Substitutions in a minibinder against a Corynebacterium META domain-containing protein

The target is a META domain-containing protein from Corynebacterium yudongzhengii.

Target sequence: MVCAAGLVATACGERPQAEAAIVGPTWTVTDAYREPGAPSALPPTVAGSVTMSFGESSVTATTGCGQLQAVVTFVDAGKPARAQDADALTVEDAELSEAGDCDDSARRVHSLVTEMFAAGETLDFSPQTHGELLISMTTHAVDNPSLRLATL

Starting minibinder: SLKERIRDTFENSPLEEIFEFLEELKPEESADDVFELAVDVNGSYALQKLMAIRRSAEAKGEEEKAEKYEKRVERLKKAIRERAAQ

Computed backbone of the complex, before any changes:
């Protein structure tokens, strides 16, 4: 379909919000959901220090308490897919290193990230509008730990 | 002054209330100073709070408020990027 086709009213002057590229940018964790009904921004002491980067088969995270490196398989409807097209990921293997002392808030976020990205886990992978991304554990009823991420 | 109030709020109150405070400000009165001060204090925290306000407005169908906060989110992102480039 040609964008300038006059018979179809394509609104070339107004664009829907596009999803950000998954691979490439650094993603910052903006919200961590540990319990039902209590979503919250990260505490000020850790805001901006919890980040993730995605490759087509990898997730690397910095948590303020350490680093996580995971080998993953992105899937769409149960089949291997590119990260950009995925609706889930499966953690094949994960390695964790801790860099030193951290306060309780950073440790709690670190623990959540390492629980979610443990080998054998399957995580829902839901790109959102406005350059945001939601990653959730999928194996529990209403109490699914989740992370919301954003890129600049 | 407005700057002093914002700085006092950032220093003495939970930051999540800062951007409810900003919702009541007139844009002309607070535009550049508020965003520059937010970056100085904790730009990442300010950003996540503005994004949460926008998301809440979207979920409630409050389109005018959601658009206002989308613009505020984009202005804050610009300020963060410009500070990083200096």
């Amino acid at each position: 379909m040609v964008c300038a086709a006059g018979l179809v009213a394509t609104a070339c002057g107004e664009r829907p919000q596009a999803e950000a590229a998954i691979v490439g940018p650094t993603w910052t964790v903006t919200d961590a959901y540990r319990e039902p009904g209590a979503p919250s921004a990260l505490p000020p002491t850790v805001a901006g220090s919890v980040t993730m980067s995605f490759g087509e088969s990898s997730v690397t995270a910095t948590t303020g308490c350490g680093q996580l490196q995971a080998v993953v398989t992105f899937v769409d409807a149960g089949k291997p897919a590119r990260a950009q097209d995925a609706d889930a990921l499966t953690v094949e293997d994960a390695e964790l290193s801790e860099a030193g002392d951290c306060d309780d808030s950073a440790r709690r976020v670190h623990s959540l990230v390492t629980e979610m990205f443990a080998a054998g886990e399957t995580l829902d992978f839901s790109p959102q509008t406005h350059g945001e991304l939601l990653i959730s554990m999928t194996t529990h009823a209403v109490d699914n730990p989740s992370l919301r991420l954003a890129t600049l | 002054s407005l700057k002093e109030r914002i700085r006092d709020t950032f220093e003495n109150s939970p930051l999540e209330e800062i951007f409810e405070f900003l919702e009541e400000l007139k844009p002309e009165e607070s535009a550049d100073d508020v965003f520059e001060l937010a970056v100085d204090v904790n730009g990442s925290y300010a950003l996540q709070k503005l994004m949460a306000i926008r998301r809440s407005a979207e979920a409630k169908g409050e389109e005018e408020k959601a658009e206002k906060y989308e613009k505020r989110v984009e202005r804050l992102k610009k300020a963060i990027r410009e500070r990083a480039a200096q």

All structures and binding effects described here were computed, and none was measured.

The first step changed binder Lys3 to Arg and Gln48 to Phe, which was predicted to weaken binding greatly. Lys3, in helix 1, had no regular contact with the target. Gln48, in helix 4, lay against target Thr30 and Leu42 and hydrogen bonded to the Leu42 backbone. The variant could not be placed reliably. A phenyl ring cannot make that hydrogen bond, so position 48 was the likelier cause, though the two changes were not separated. Neither was kept.

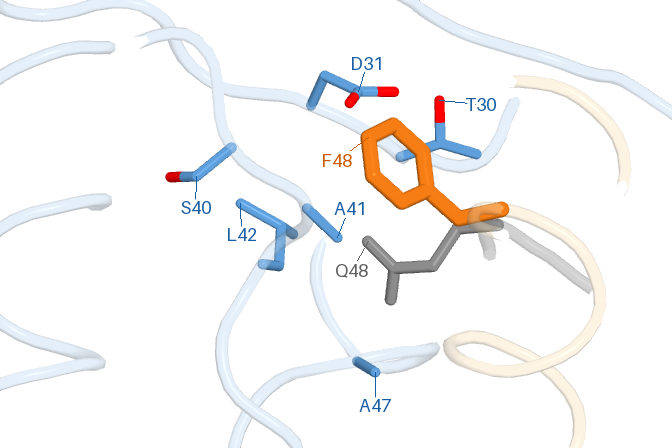
Binder Gln48 to Phe on the earlier pose near target Thr30 and Leu42, with the old side chain gray, the new one orange and target residues blue. Only one of the repeated predictions is pictured each time, with dashes for its possible hydrogen bonds; the text follows the consensus of the predictions, so the two can differ.

Step two took the starting binder's Tyr45 to Phe, Glu58 to Met and Glu70 to Met. Predicted binding was sharply reduced, and the set was dropped. Tyr45 had rested on target Pro44, while Glu58 hydrogen bonded to target His130 and Glu70 leaned against it. With no dependable pose for the variant, the cause stayed open. Removing both carboxylates around the histidine may have mattered, as may losing the tyrosine hydroxyl.

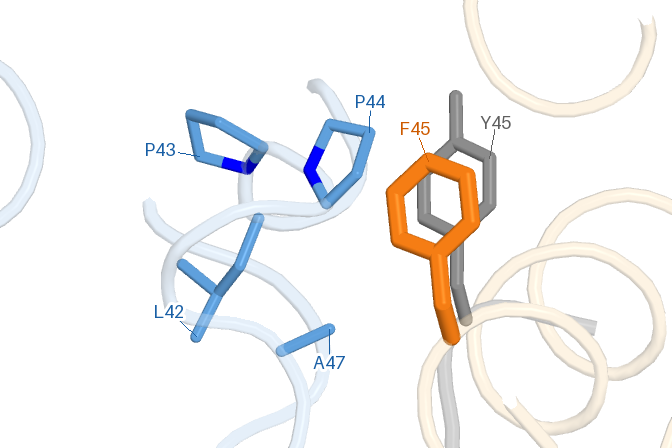
Binder Tyr45 to Phe on the earlier pose, with target Leu42, Pro43, Pro44 and Ala47.

In step three, binder Ser44 to Thr was predicted to destabilize the complex severely. The serine, in helix 4, had sat against Ala47 in a target loop, and the threonine variant found no convincing placement. Threonine keeps the hydroxyl and adds a methyl group, which may have pressed a polar group into an awkward position against the loop. The starting binder remained the working design.

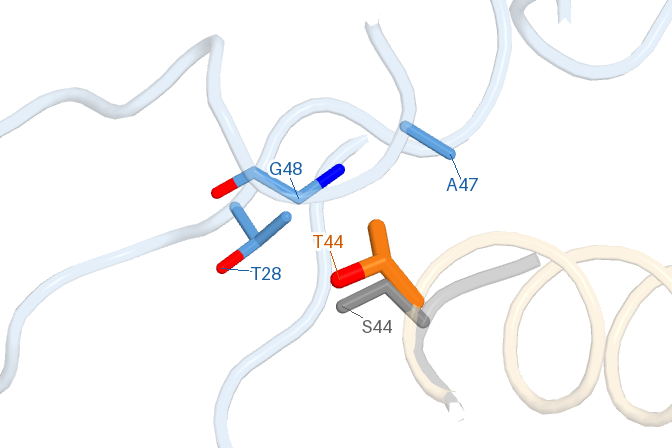
Binder Ser44 to Thr on the earlier pose, with target Thr28, Ala47 and Gly48.

Step four, binder Ser44 to Gly, was predicted to strengthen binding greatly. Glycine only grazed target Ala47 and Gly48, but binder Gln48 gained a contact with Ala47. Removing the serine side chain may have spared its hydroxyl an unfavorable environment and let the helix settle against the loop. This variant became the working design.

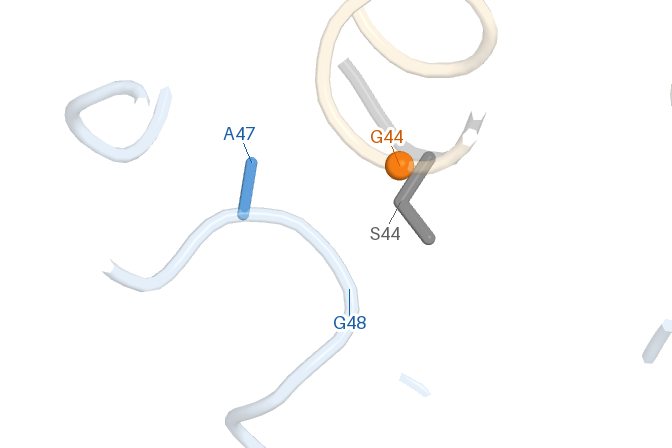
Binder Ser44 to Gly, with target Ala47 and Gly48.

Binder Gln48 to Glu and Glu58 to Gln, in step five, were predicted to impair binding badly. Gln48 had been nestled among target Thr30, Leu42 and Ala47 with its backbone hydrogen bond, and Glu58 had both touched and hydrogen bonded to target His130. The variant's position was uncertain. Glutamate has nearly the shape of glutamine, but it is charged and normally cannot donate a hydrogen bond to a backbone carbonyl. That could explain the loss, as could neutralizing position 58. Both were discarded.

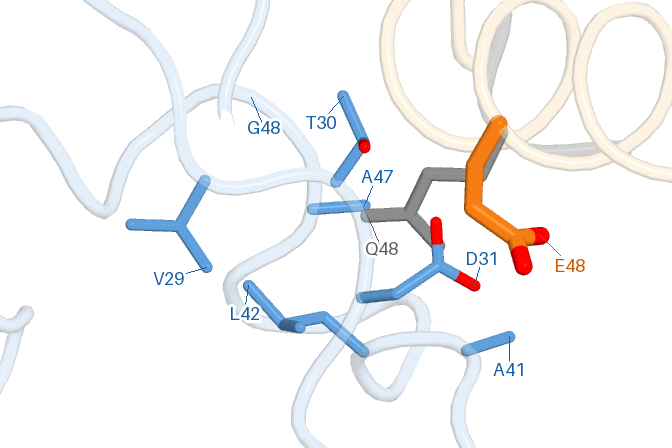
Binder Gln48 to Glu on the earlier pose, with target Thr30, Asp31, Leu42 and Ala47.

Step six changed binder Lys26 to Phe and left predicted binding essentially unchanged. Neither side chain at this helix 2 position made lasting contact with the target, consistent with the neutral result. The working design kept its lysine.

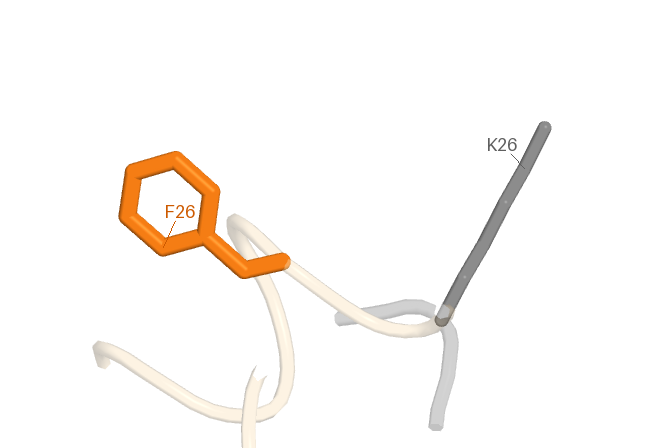
Binder Lys26 to Phe, with the old binder laid onto the new pose and no target residue close enough to draw.

For step seven, binder Arg55 went to Tyr and Lys77 to Thr, and the pair was predicted to diminish binding greatly. Arg55 had formed a salt bridge with target Asp31 and lain alongside target Arg148, despite their like charges. Lys77, in helix 5, had hydrogen bonded to the backbone of target Thr151 and touched Leu152. No trustworthy complex emerged. Tyrosine cannot form the salt bridge and threonine probably falls short of the target's C-terminal end, so either could have contributed. Neither went forward.

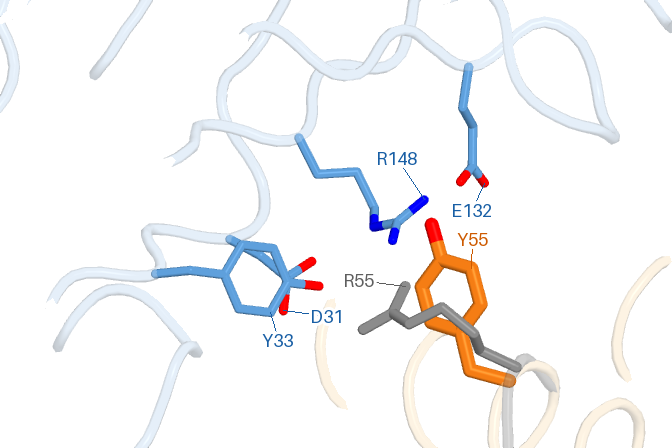
Binder Arg55 to Tyr on the earlier pose, with target Asp31, Tyr33, Glu132 and Arg148.

Step eight combined binder Phe19 to Tyr with Lys26 to Phe, which was predicted to improve binding. Both helix 2 positions stayed off the interface, although binder Glu11, in helix 1, gained a contact with target Pro44. Since Phe26 alone had been neutral, the gain seemed to need Tyr19, by itself or in combination. A shift in the binder's own helix packing is possible, but the contacts did not show how it arose. Both substitutions joined the working design.

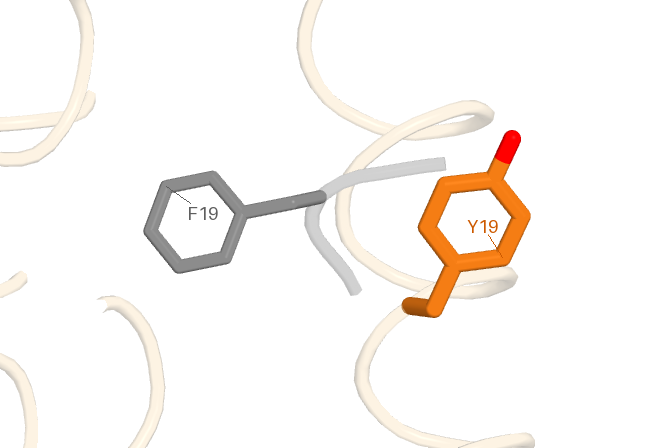
Binder Phe19 to Tyr, with the old binder laid onto the new pose and no target residue within drawing range.

In step nine, the binder received Glu36 to Arg, Gly44 to Val and Glu74 to Leu. Together they were predicted to boost binding. Positions 36 and 74 had no consistent target contact before or after. Valine sat squarely against target Ala47 and Gly48, which glycine had only brushed. Elsewhere, binder Gln48 picked up target Ala41, and binder Glu58 stopped lying against target His130 while keeping its hydrogen bond.

Valine resembles threonine with a methyl in place of the hydroxyl, so the contrast with step three suggested that this patch accepts some bulk if it is nonpolar. Still, valine was not tested alone, and replacing two glutamates could have helped against an acidic target. All three substitutions were carried forward.

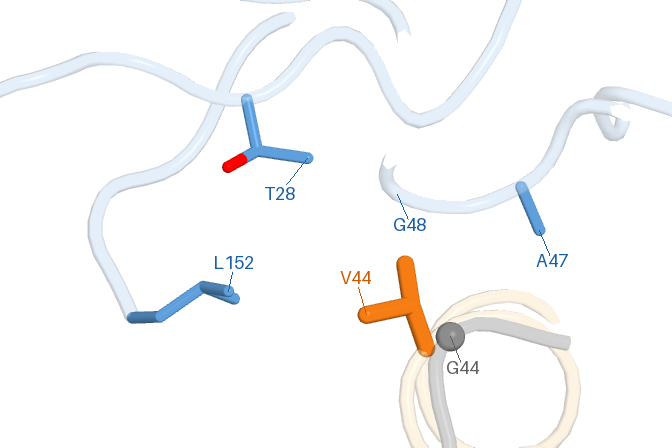
Binder Gly44 to Val, with target Thr28, Ala47, Gly48 and Leu152.

Binder Arg81 to Tyr, in step ten, was predicted to weaken binding drastically. In the working design this helix 5 arginine lay against target Leu152, and the variant had no well-defined pose. A rigid ring may fit there less easily than a long, flexible side chain, and the positive charge may also have suited the end of the target chain. Arginine stayed.

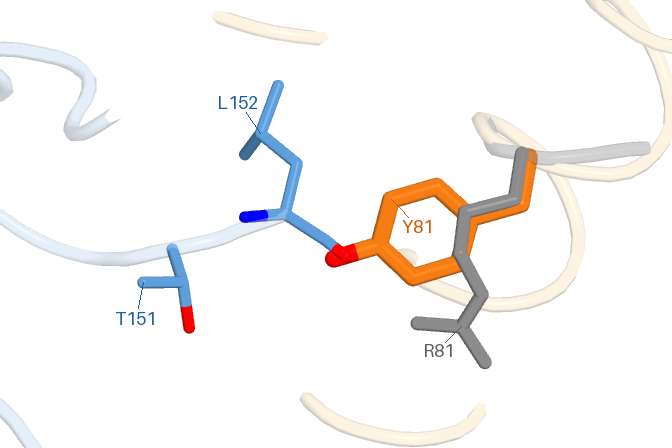
Binder Arg81 to Tyr on the earlier pose, with target Thr151 and Leu152.

Step eleven changed binder Tyr45 to Met, Met51 to Lys and Lys77 to Ser, and predicted binding fell steeply. Tyr45 had covered target Pro43, Pro44 and Ala47, Met51 had touched target Thr30 and Glu132, and Lys77 had held Thr151 and Leu152. The binder moved to a different pose in which none of the new residues engaged the target consistently. Losing a ring against the prolines, putting a charge in the middle of the interface and shortening position 77 were all plausible causes. The set was rejected.

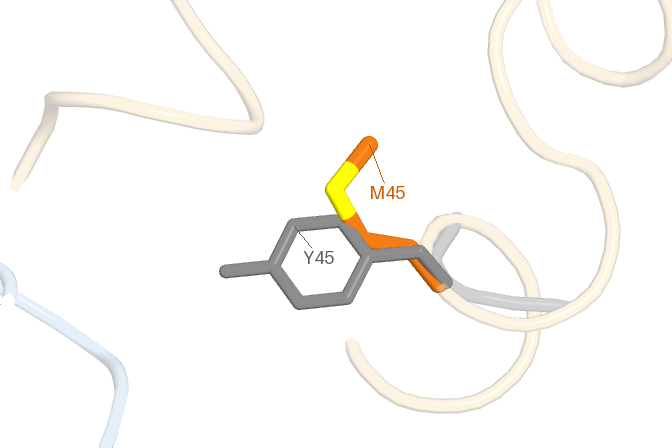
Binder Tyr45 to Met, with the old binder laid onto the new pose and no target residue near enough to show.

Step twelve, binder Lys49 to Pro, was predicted to destabilize the complex greatly and was not kept. The lysine had only skimmed target Ala41, yet the variant could not be positioned with any certainty. Proline lacks the backbone NH that a helix needs, so it probably distorted helix 4 right beside Gln48.

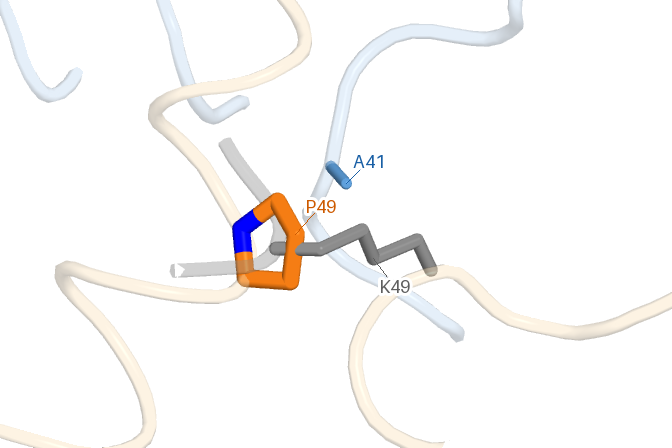
Binder Lys49 to Pro on the earlier pose, with target Ala41.

In step thirteen, binder Val44 to Ile, Arg55 to Tyr and Lys77 to Arg were predicted to impair binding severely. Ile44 kept target Ala47 and Gly48 and also reached Leu152. Tyr55 stayed against target Arg148 and hydrogen bonded to it and to Glu132, but the salt bridge with Asp31 was gone. Arg77 hydrogen bonded to the backbones of target His130 and Thr151 while giving up Leu152. Around His130, binder Leu74 gained a contact, but binder Arg54 lost its contact and Glu58 its hydrogen bond.

The new interactions apparently did not make up for those lost. Tyr55 had also been part of the large drop in step seven, which pointed toward the Asp31 salt bridge without isolating it. The working design stood.

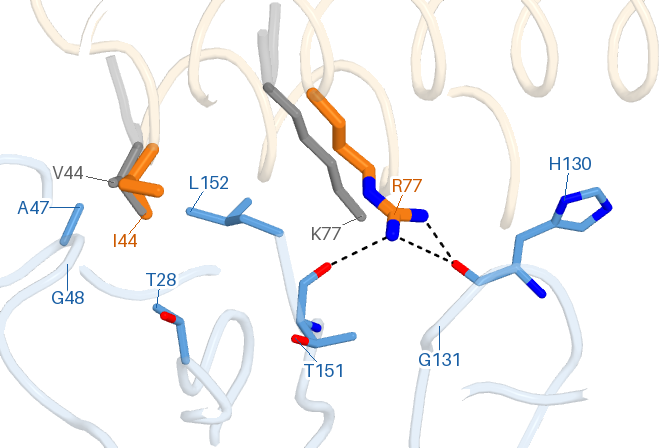
Binder Val44 to Ile and Lys77 to Arg, with target Ala47, Gly48, His130, Thr151 and Leu152.

Step fourteen paired binder Val44 to Ala with Tyr45 to His, and predicted binding was greatly reduced. The original residues had together covered target Pro43, Pro44, Ala47 and Gly48, and the variant gave no reliable pose. Both replacements offer that loop less nonpolar surface. Because glycine had been accommodated at position 44, the smaller, more polar ring at 45 was perhaps the stronger suspect. Neither was adopted.

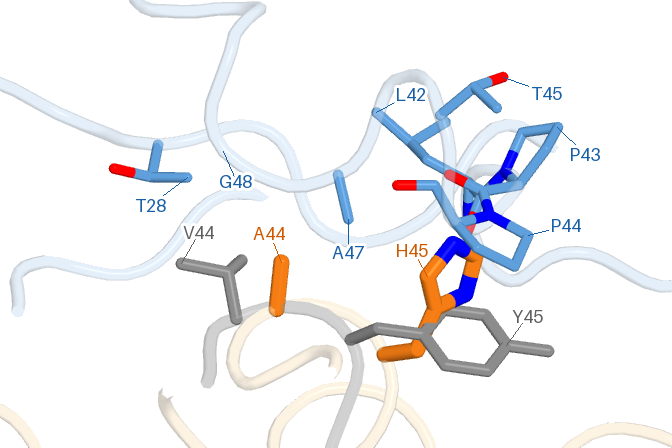
Binder Tyr45 to His and Val44 to Ala on the earlier pose, with target Pro43, Pro44, Ala47 and Gly48.

Returning binder Val44 to Ser, in step fifteen, was predicted to diminish binding sharply. Valine's contacts with target Ala47 and Gly48 gave way to an uncertain placement. This single substitution showed that the model preferred valine to serine here and, along with the threonine and glycine results, suggested that a hydroxyl suits the site poorly. Valine was retained.

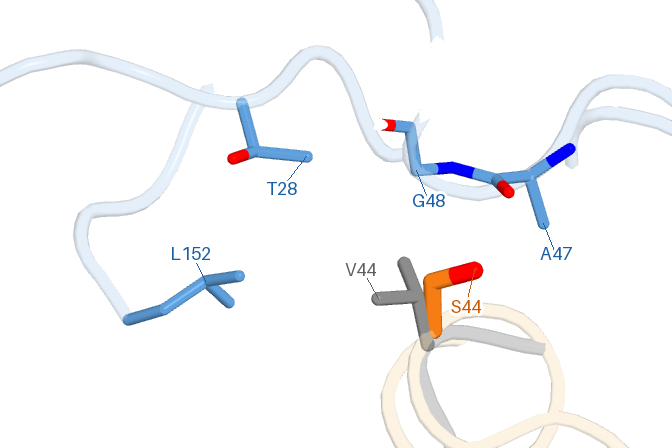
Binder Val44 to Ser on the earlier pose, with target Thr28, Ala47, Gly48 and Leu152.

Step sixteen changed binder Gln48 to Phe and Glu70 to Asp, which was predicted to weaken binding greatly. Gln48 had fitted among target Thr30, Ala41 and Leu42, hydrogen bonding to the Leu42 backbone, and Glu70 had touched target His130. The modelled pose was too uncertain to interpret. Phe48 had now accompanied a large loss with different partners, which implicated it further, though the shorter aspartate may also have lost reach. Both were left out.

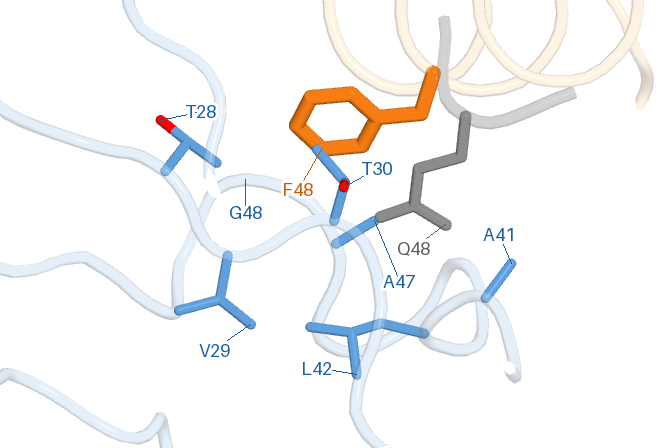
Binder Gln48 to Phe, with target Thr28, Val29, Thr30, Ala41, Leu42, Ala47 and Gly48.

The best design overall came from step nine. It differed from the starting binder by Phe19 to Tyr, Lys26 to Phe, Glu36 to Arg, Ser44 to Val and Glu74 to Leu. Its predicted binding was greatly improved, and its interface was modelled with confidence.

Final minibinder: SLKERIRDTFENSPLEEIYEFLEELFPEESADDVFRLAVDVNGVYALQKLMAIRRSAEAKGEEEKAEKYEKRVLRLKKAIRERAAQ

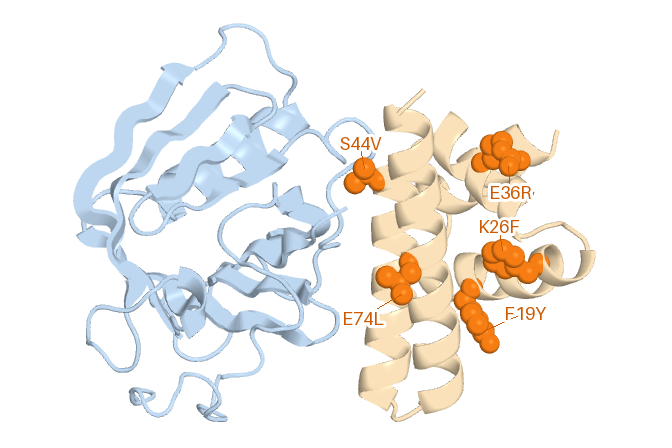
The whole final complex, with the target pale blue, the binder pale orange and side chains that differ from the start as orange spheres.

The predictions favor an unbroken helix 4 laid along the target loop from Ala41 to Gly48. At binder position 44 they favor valine, with glycine also preferred to serine, while alanine and isoleucine were never tested alone. Binder Tyr45 supplies a broad ring for the target prolines, and binder Gln48 a neutral amide for the target Leu42 backbone. Binder Asn42 hydrogen bonds to the backbone of target Pro44, and binder Glu11 touches the same proline.

Across the rest of the site, they favor keeping the binder's uncharged Met51 against target Thr30 and Glu132, Arg54 and Arg55 paired with target Glu132 and Asp31, and Glu58 and Glu70 beside target His130. The long, basic binder residues Lys77 and Arg81 suit the target's C-terminal end. Much of this rests on grouped substitutions, and Asn42, Glu11 and Arg54 were never varied. The clearest things to avoid in the binder are a hydroxyl at 44, proline at 49 and tyrosine at 81, followed less certainly by phenylalanine or glutamate at 48 and tyrosine at 55.